Mutating a minibinder against a plant leucine-rich repeat protein

The target is a leucine-rich repeat-containing N-terminal plant-type domain-containing protein from commelinids.

Target sequence: MTSSKPLSTSSLLRLLSLLLFLFSANVASSSAATDCDPDDRAALLRVKSQLGDPVRLSSWQPSTNCCAWEPAVFCNAEGRVTGLALYALGELKAPVPPALGELTALEILQIESVPGLSAPIPPSFSNLTRLRDLDINGTSISGPVPAFLSCANLSTLVIANSKLAGPIPASLAALPNLRYLDLSGNMLSGAIPPGLLHGSFRFLILSNNRLTGEIPPVDYSDVDTVDLSRNGLTGDPTPFLFGITRPAVKIDLSWNELEFDMTGVSFPHHLRFLDLSHNRITGSVAKSLMDVNLEHFDVSYNELCGEIPAGRFMAVHGPDCYAQNKCLCGAPLTPCVSGL

Starting sequence of the 93-residue minibinder: MSDLSEKYSEKFSDNDDPRENFAYMARELAREYWDYFVGDDEDIDDDQARSYFLAKFLPFGLIDDDDLSDDERLELFKEFLEEEIDEILAENA

Backbone model:
Amino acid sequence: MTSSKPLSTSSLLRLLSLLLFLFSANVASSSAATDCDPDDRAALLRVKSQLGDPVRLSSWQPSTNCCAWEPAVFCNAEGRVTGLALYALGELKAPVPPALGELTALEILQIESVPGLSAPIPPSFSNLTRLRDLDINGTSISGPVPAFLSCANLSTLVIANSKLAGPIPASLAALPNLRYLDLSGNMLSGAIPPGLLHGSFRFLILSNNRLTGEIPPVDYSDVDTVDLSRNGLTGDPTPFLFGITRPAVKIDLSWNELEFDMTGVSFPHHLRFLDLSHNRITGSVAKSLMDVNLEHFDVSYNELCGEIPAGRFMAVHGPDCYAQNKCLCGAPLTPCVSGL
Amino acid sequence: MSDLSEKYSEKFSDNDDPRENFAYMARELAREYWDYFVGDDEDIDDDQARSYFLAKFLPFGLIDDDDLSDDERLELFKEFLEEEIDEILAENA
């Protein structure tokens, strides 16, 4: 037998009061705990406006929490914007927004594949004193590489496949934490500043520019990956990039005007990628390469002569790796012969 | 990052399966670069480390040129990145 007695009015009132209290507490607590800094929200809305209000950013609204905005706004526990990633913005034509410099807590700025983004990096970027990671790829950003003197925390600097011109600032070598530098695919000119090859860099990518002059001498380098390919560089990289104890895994110096005798050169023990093609390298293929397990090897289009070293690590490299040299012989090329 | 972007663009330029490409790229990026960009910073927690790594590498989902929309590619690549991040965080626990 089931009882169907209705709930008392007092019990319903207590239940309703509890539900209203729980709802109010949840809403208030959630809003207060996660809301973004009002000045950072205003700066992001200026960024959106300066980009021409792209549809991708339509969720950026004045009365909403900017720490929840898409595609990628990241905040710290205090509600300051520390990370911003701009991508998939569709068709736009706009300068780099100066309002980005108003995000003074910013640690990470990523801009990917925004070909309509143009003009020089604004001076307001000097306000980004907490910036650790600036990564800009595939834009029409023009003008000089900024000095970044106020960005002491900068550890990653990428402005690639863009329209930068002029020299690389020597001040980049003075940045104490900079370990990843990629300025590839621009119109940069002049010499590589001497300090950029010192041992703080792990990744140095300057390929596809108009750089000239000699690769500067350095006391040591801790570079894991160096790519200086497709420039007009001259000189001898061996004192500082090559040697058994060097940590380099990838060395690409192809398509330059480098000139040195390769005969007695030693290579990093852990080297996996070596491209020296399209230079003016002389001597013979270094015998030390017998002990280096390369996944990629190319010395084509140089001035090398003599017998190619044998051994299991050398046997995997085809004839194209040696093509267009002065007088190389031995497998995979034709045998060395005496008297002819 | 442009060197990494070009590497994967060249590797995946023809008729590639986006799920296989994204799985490969996510694994390689996470295993080679987690410690380098986020894993050595003792001042950030796991949620911050996840957010920083995603901000850095999620746009690599736009490299693939198949029939998927940008939003579909980013959502799919995020799934693979999150799986690799979860593995690393579990190993470090």

All structures and mutation effects described here are computed predictions that have not been checked by experiment.

The first variant, Y52L in the binder's third helix, is predicted to be neutral. Leucine rests against target I108 as tyrosine does, which suggests that this hydrophobic contact does not need an aromatic ring. The binder shifts, bringing its L54 onto target F74 and taking its Y36 off target F203. The starting design remains the parent sequence, the one to which each new variant is compared.

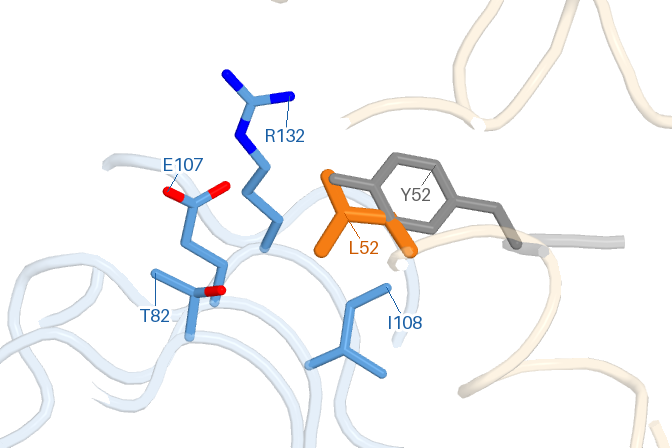
Y52L beside target T82, E107, I108 and R132, with the old side chain in gray, the new one in orange and target residues in blue. The close-ups each come from a single predicted structure, whose polar contacts are dashed; some don't hold up in repeat predictions, and the text doesn't count them.

L62I, further along the same helix, is predicted to be harmless. Both isomers lie against the ring of target Y87, so either shape seems to give it enough nonpolar cover. Added contacts from binder Y52 to target R132 and from binder L54 to target F74 bring no clear benefit, and the leucine stays.

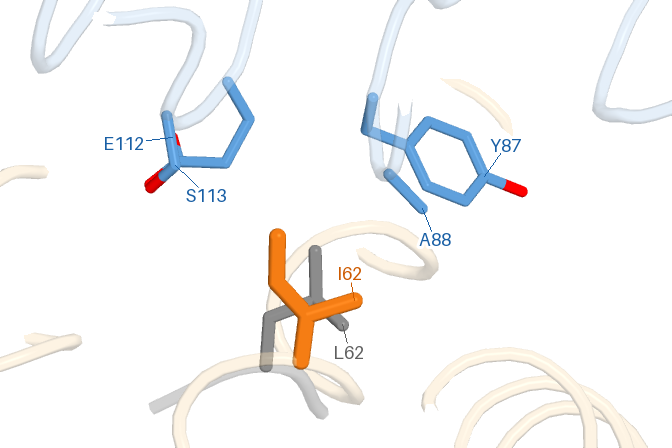
L62I with target Y87, A88, E112 and S113.

In the fourth helix, L74R is predicted to destabilize the complex severely. Binder L74 is another partner of target Y87, and arginine probably brings a charge into a patch better suited to hydrocarbon. The variant cannot be placed reliably on the target, so its new contacts are unknown. It is discarded.

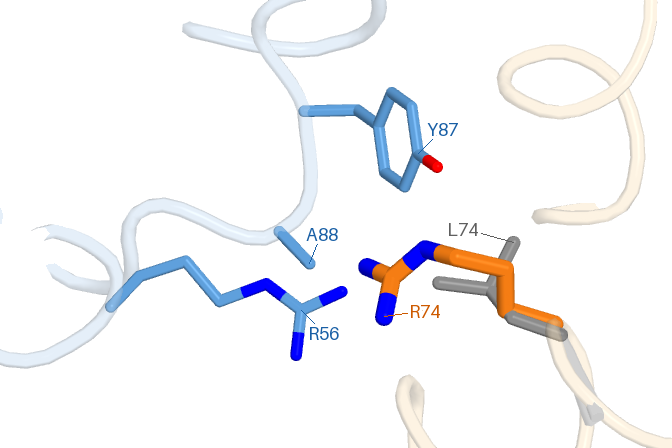
L74R overlaid on the parent's pose, with target R56, Y87 and A88.

Predicted binding is weaker with M1Y and L4W together. In the parent, binder M1 lies against target D135 and Y180 and makes a backbone hydrogen bond to the latter, while L4, in the binder's first helix, has no consistent partner. Two large rings may crowd this end of the binder, but the variant's position is too uncertain to tell or to single out either mutation. Neither is kept.

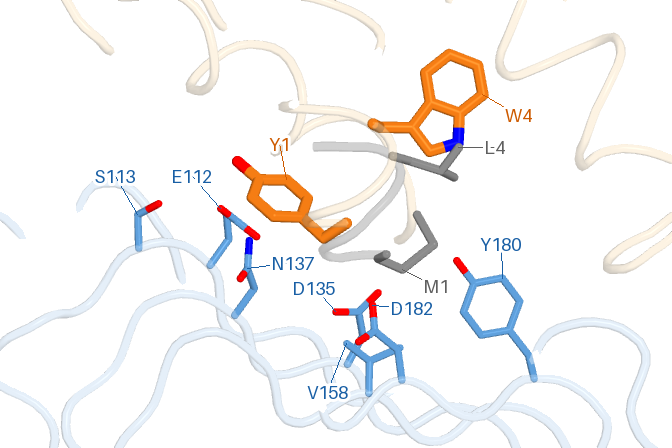
M1Y and L4W overlaid on the parent's pose, with target residues including E112, D135, Y180 and D182.

The pair D3Y and I44L is predicted to stabilize the complex. In the first helix, binder D3 holds a negative charge close to another on target D227. Tyrosine removes that likely repulsion, settles against target F203, I205, T225 and K250, and makes a backbone hydrogen bond to target D182. Binder loop position 44 goes from having no regular partner to grazing target E107 and R132. Binder Y52 and L54 also pick up target E107 and F74, respectively. The chemistry points toward the tyrosine, although this variant cannot separate the two mutations. Both enter the parent sequence.

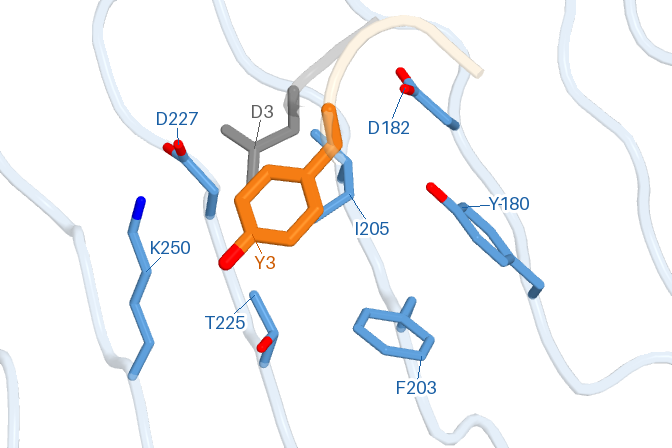
D3Y with target residues including F203, I205, T225, D227 and K250.

On this new background, L62F is predicted to be harmful. Phenylalanine keeps leucine's contact with target Y87 and also reaches target A88, so the contacts alone do not explain the loss. Since isoleucine is tolerated here, the site may prefer a medium-sized aliphatic side chain to a rigid ring. The parent keeps L62.

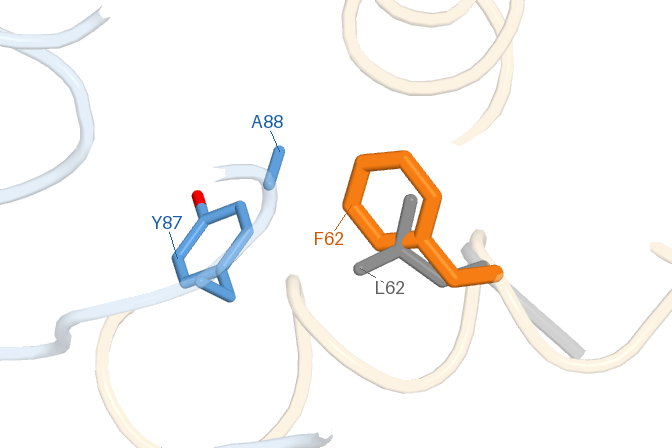
L62F beside target Y87 and A88, with the parent overlaid on the variant's pose.

D70L, in the fourth helix, is predicted to be highly beneficial. The aspartate only skims target A88, and the leucine does little more with target R56 and A88. Nearby, however, binder L62 gains contacts with target A88 and E112. Removing a charge that prefers to stay in water may let this edge of the interface close more snugly, though the direct contacts hardly account for so large an effect. D70L joins the parent sequence.

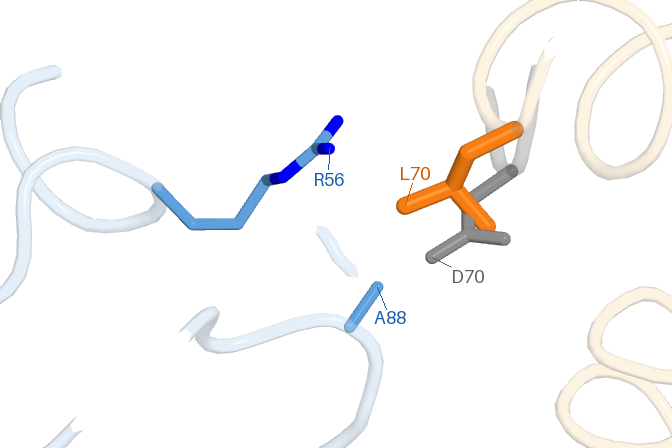
D70L with target R56 and A88.

With K11F in the first helix, predicted binding is much weaker. Neither side chain has a lasting contact with the target, yet the binder moves. Its Y3 loses target I205 and T225, while its L4 meets target E112, its Y36 meets target Y180, and its K7 forms a salt bridge to target D182. The effect is presumably indirect, perhaps because a hydrophobic ring changes how the helix sits against the rest of the binder. The lysine is retained.

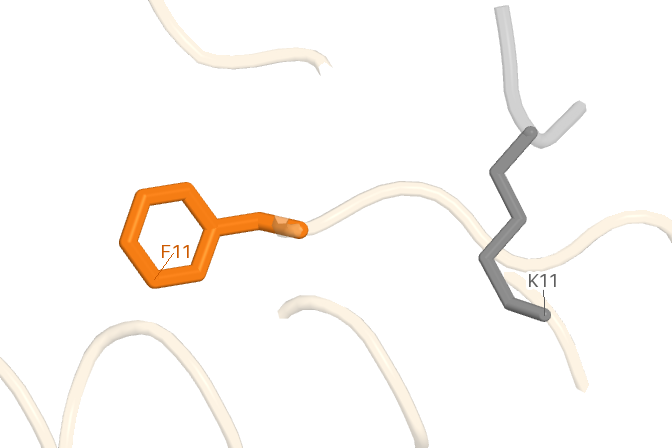
K11F, with the parent overlaid on the variant's pose and no target residue near enough to show.

Combining F37Y in the second helix with A93D at the C-terminus is predicted to be strongly deleterious. Either ring at binder position 37 leans on target Y180, and position 93 has no stable target contact before or after. The binder repositions, and although its Y36 gains target Y180, its K56, L58 and L62 lose their packing against target D133, Y87 and A88, respectively. The added hydroxyl may be hard to accommodate, but a contribution from A93D cannot be excluded. Both are dropped.

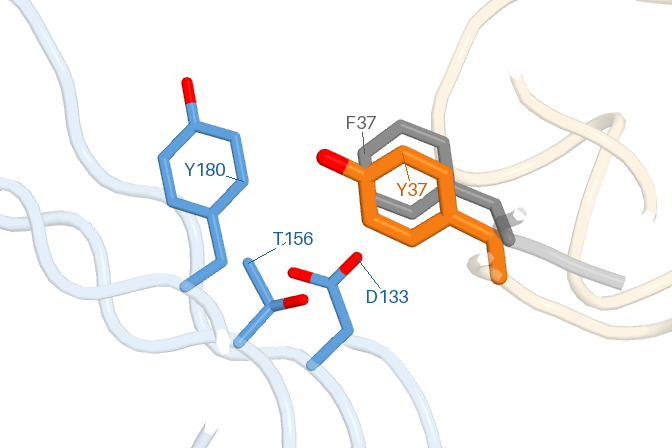
F37Y with target D133, T156 and Y180.

M1K with F37M is predicted to destabilize the complex greatly. In the parent, binder M1 touches target D135 and hydrogen-bonds to it through the backbone, and binder F37 rests on target Y180. Lysine might seem a natural partner for aspartate, and methionine is still hydrophobic, but no dependable bound arrangement emerges. Losing the contact between two rings is one possible cause, though either mutation could be responsible. The parent sequence is unchanged.

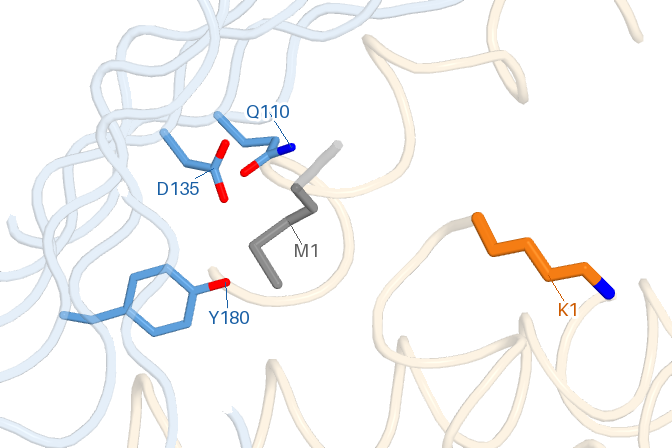
M1K overlaid on the parent's pose, with target Q110, D135 and Y180.

S51L, in the third helix, is predicted to be very harmful. Serine and leucine both sit against target F74, and elsewhere target A88 trades binder L62 for binder L70. These modest changes leave the size of the penalty unexplained. Leucine usually suits an aromatic neighbor, so the likeliest reading is that this spot has room only for something small. Serine stays.

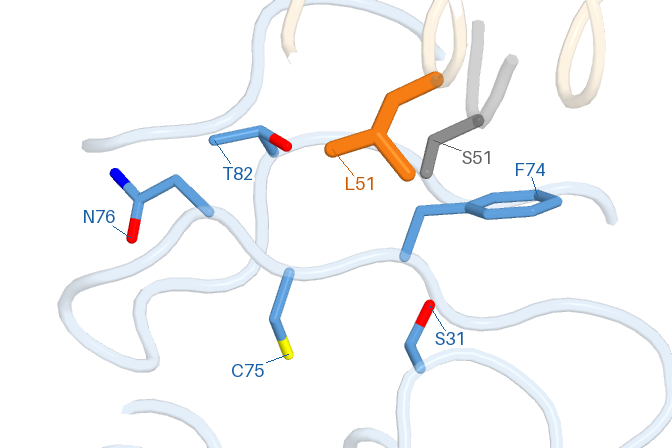
S51L with target S31, F74, C75, N76 and T82.

Introducing two lysines, E10K and P59K, makes predicted binding weaker. Binder position 10 has no regular target partner in either form. In the third helix, binder P59 nestles against target Y87, Q110 and E112, whereas lysine keeps Q110, leaves Y87 and forms salt bridges to target E112 and D135. Binder Y52 switches from target T82 and E107 to D133, binder S51 loses target F74, and binder Y36 gains a hydrogen bond to the backbone of target R202. The new salt bridges may not repay the lost packing and the cost of stripping water from a charge, although E10K could also contribute. Neither lysine is carried forward.

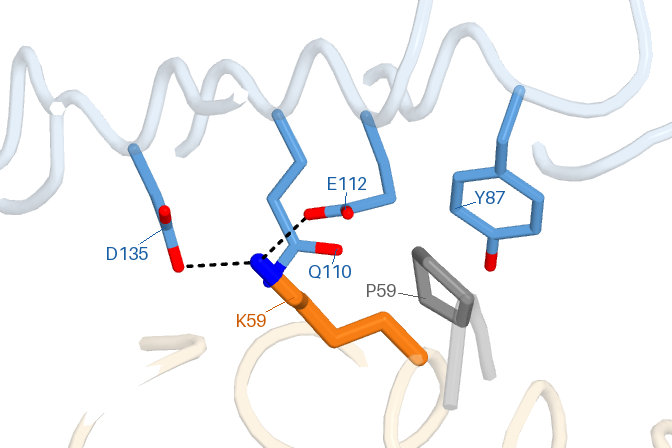
P59K with target Y87, Q110, E112 and D135.

The variant carrying L44F and K56S is predicted to be severely deleterious. Binder K56, in the third helix, forms salt bridges to both D133 and D135 of the target, while binder L44 merely brushes target R132. A short, uncharged serine cannot replace those bridges, which makes K56S the natural suspect. The mutations come together, however, and the variant's placement is unresolved. It is set aside.

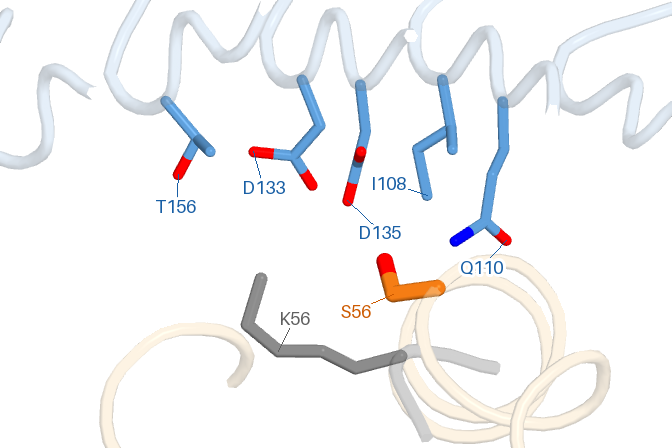
K56S with target I108, Q110, D133, D135 and T156.

Predicted binding is far weaker for Y36E plus L70V. In the second helix, binder Y36 spreads across target R179, R202 and F203 and hydrogen-bonds to the backbone of R179. Glutamate instead forms salt bridges with both arginines, and touches and hydrogen-bonds to target Y180. At binder position 70, valine keeps only the faint contact with target A88, which binder L62 now loses. Charge pairing may be a poor substitute for a broad ring, the shorter valine may loosen its edge of the interface, or both. The parent keeps Y36 and L70.

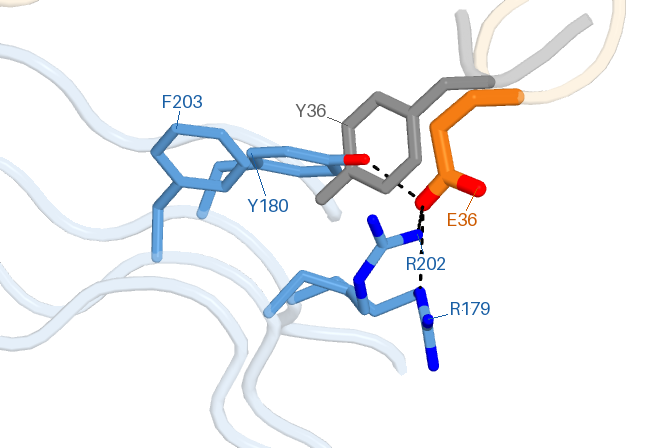
Y36E with target R179, Y180, R202 and F203.

Y3D, which restores the starting aspartate, is predicted to destabilize the complex sharply and is not kept. The ring's contacts with target F203, I205, T225 and K250 disappear, and a negative charge again sits near target D227. As the binder shifts, its Y36 loses the hydrogen bond to target R179, its Y52 leaves target T82 and its L58 leaves target Y87, though its L70 closes on target A88. Because binder L44 is still present, this variant shows that position 3 matters in its own right, probably through both packing and charge.

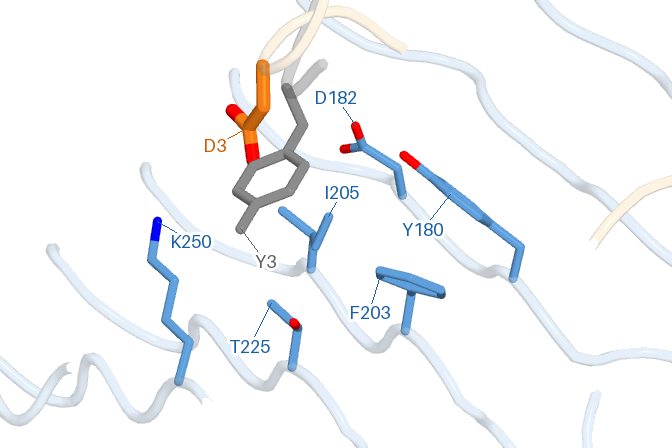
Y3D with target residues including F203, I205, T225 and K250.

The best design overall carries D3Y, I44L and D70L. Its interface is modelled with confidence, and its predicted binding is much stronger than that of the starting design.

Final sequence: MSYLSEKYSEKFSDNDDPRENFAYMARELAREYWDYFVGDDEDLDDDQARSYFLAKFLPFGLIDDDDLSLDERLELFKEFLEEEIDEILAENA

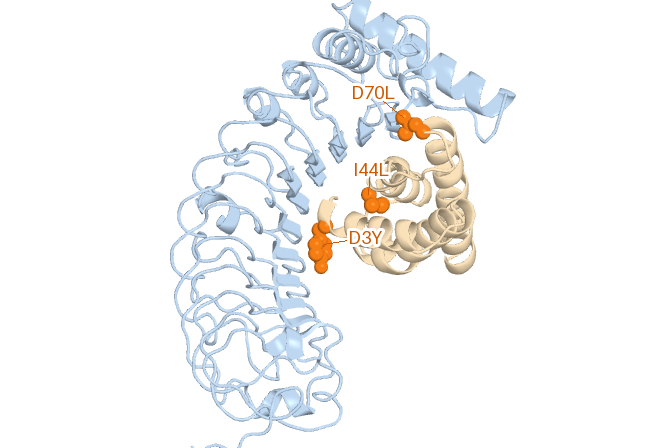
The final complex, with the target in pale blue, the binder in pale orange and the D3Y, I44L and D70L side chains as orange spheres.

Against this target, the predictions favor a binder that covers the exposed aromatic residues with well-fitted, mostly nonpolar side chains. That means tyrosine at binder position 3 for the patch around target F203 and I205, with binder Y36 and F37 supplying rings for target F203 and Y180. Around target Y87, the favored design places L58, P59, L62 and L74, with leucine preferred to aspartate at nearby position 70. Target F74 is met by a small S51 alongside binder L54 and A55, while target I108 accepts tyrosine or leucine from position 52. Charge pairs complete the interface: binder K56 with target D133 and D135, and binder D41, D71 and K78 with target R132, R56 and E70, respectively.

On the binder, the predictions argue against aspartate at 3, arginine at 74, extra bulk at 51 or 62, and phenylalanine at 11, even though that position lies outside the interface. More tentatively, since the evidence comes from paired mutations, they favor leaving M1, F37 and K56 alone and keeping the close packing of Y36 and P59 over trading it for new salt bridges.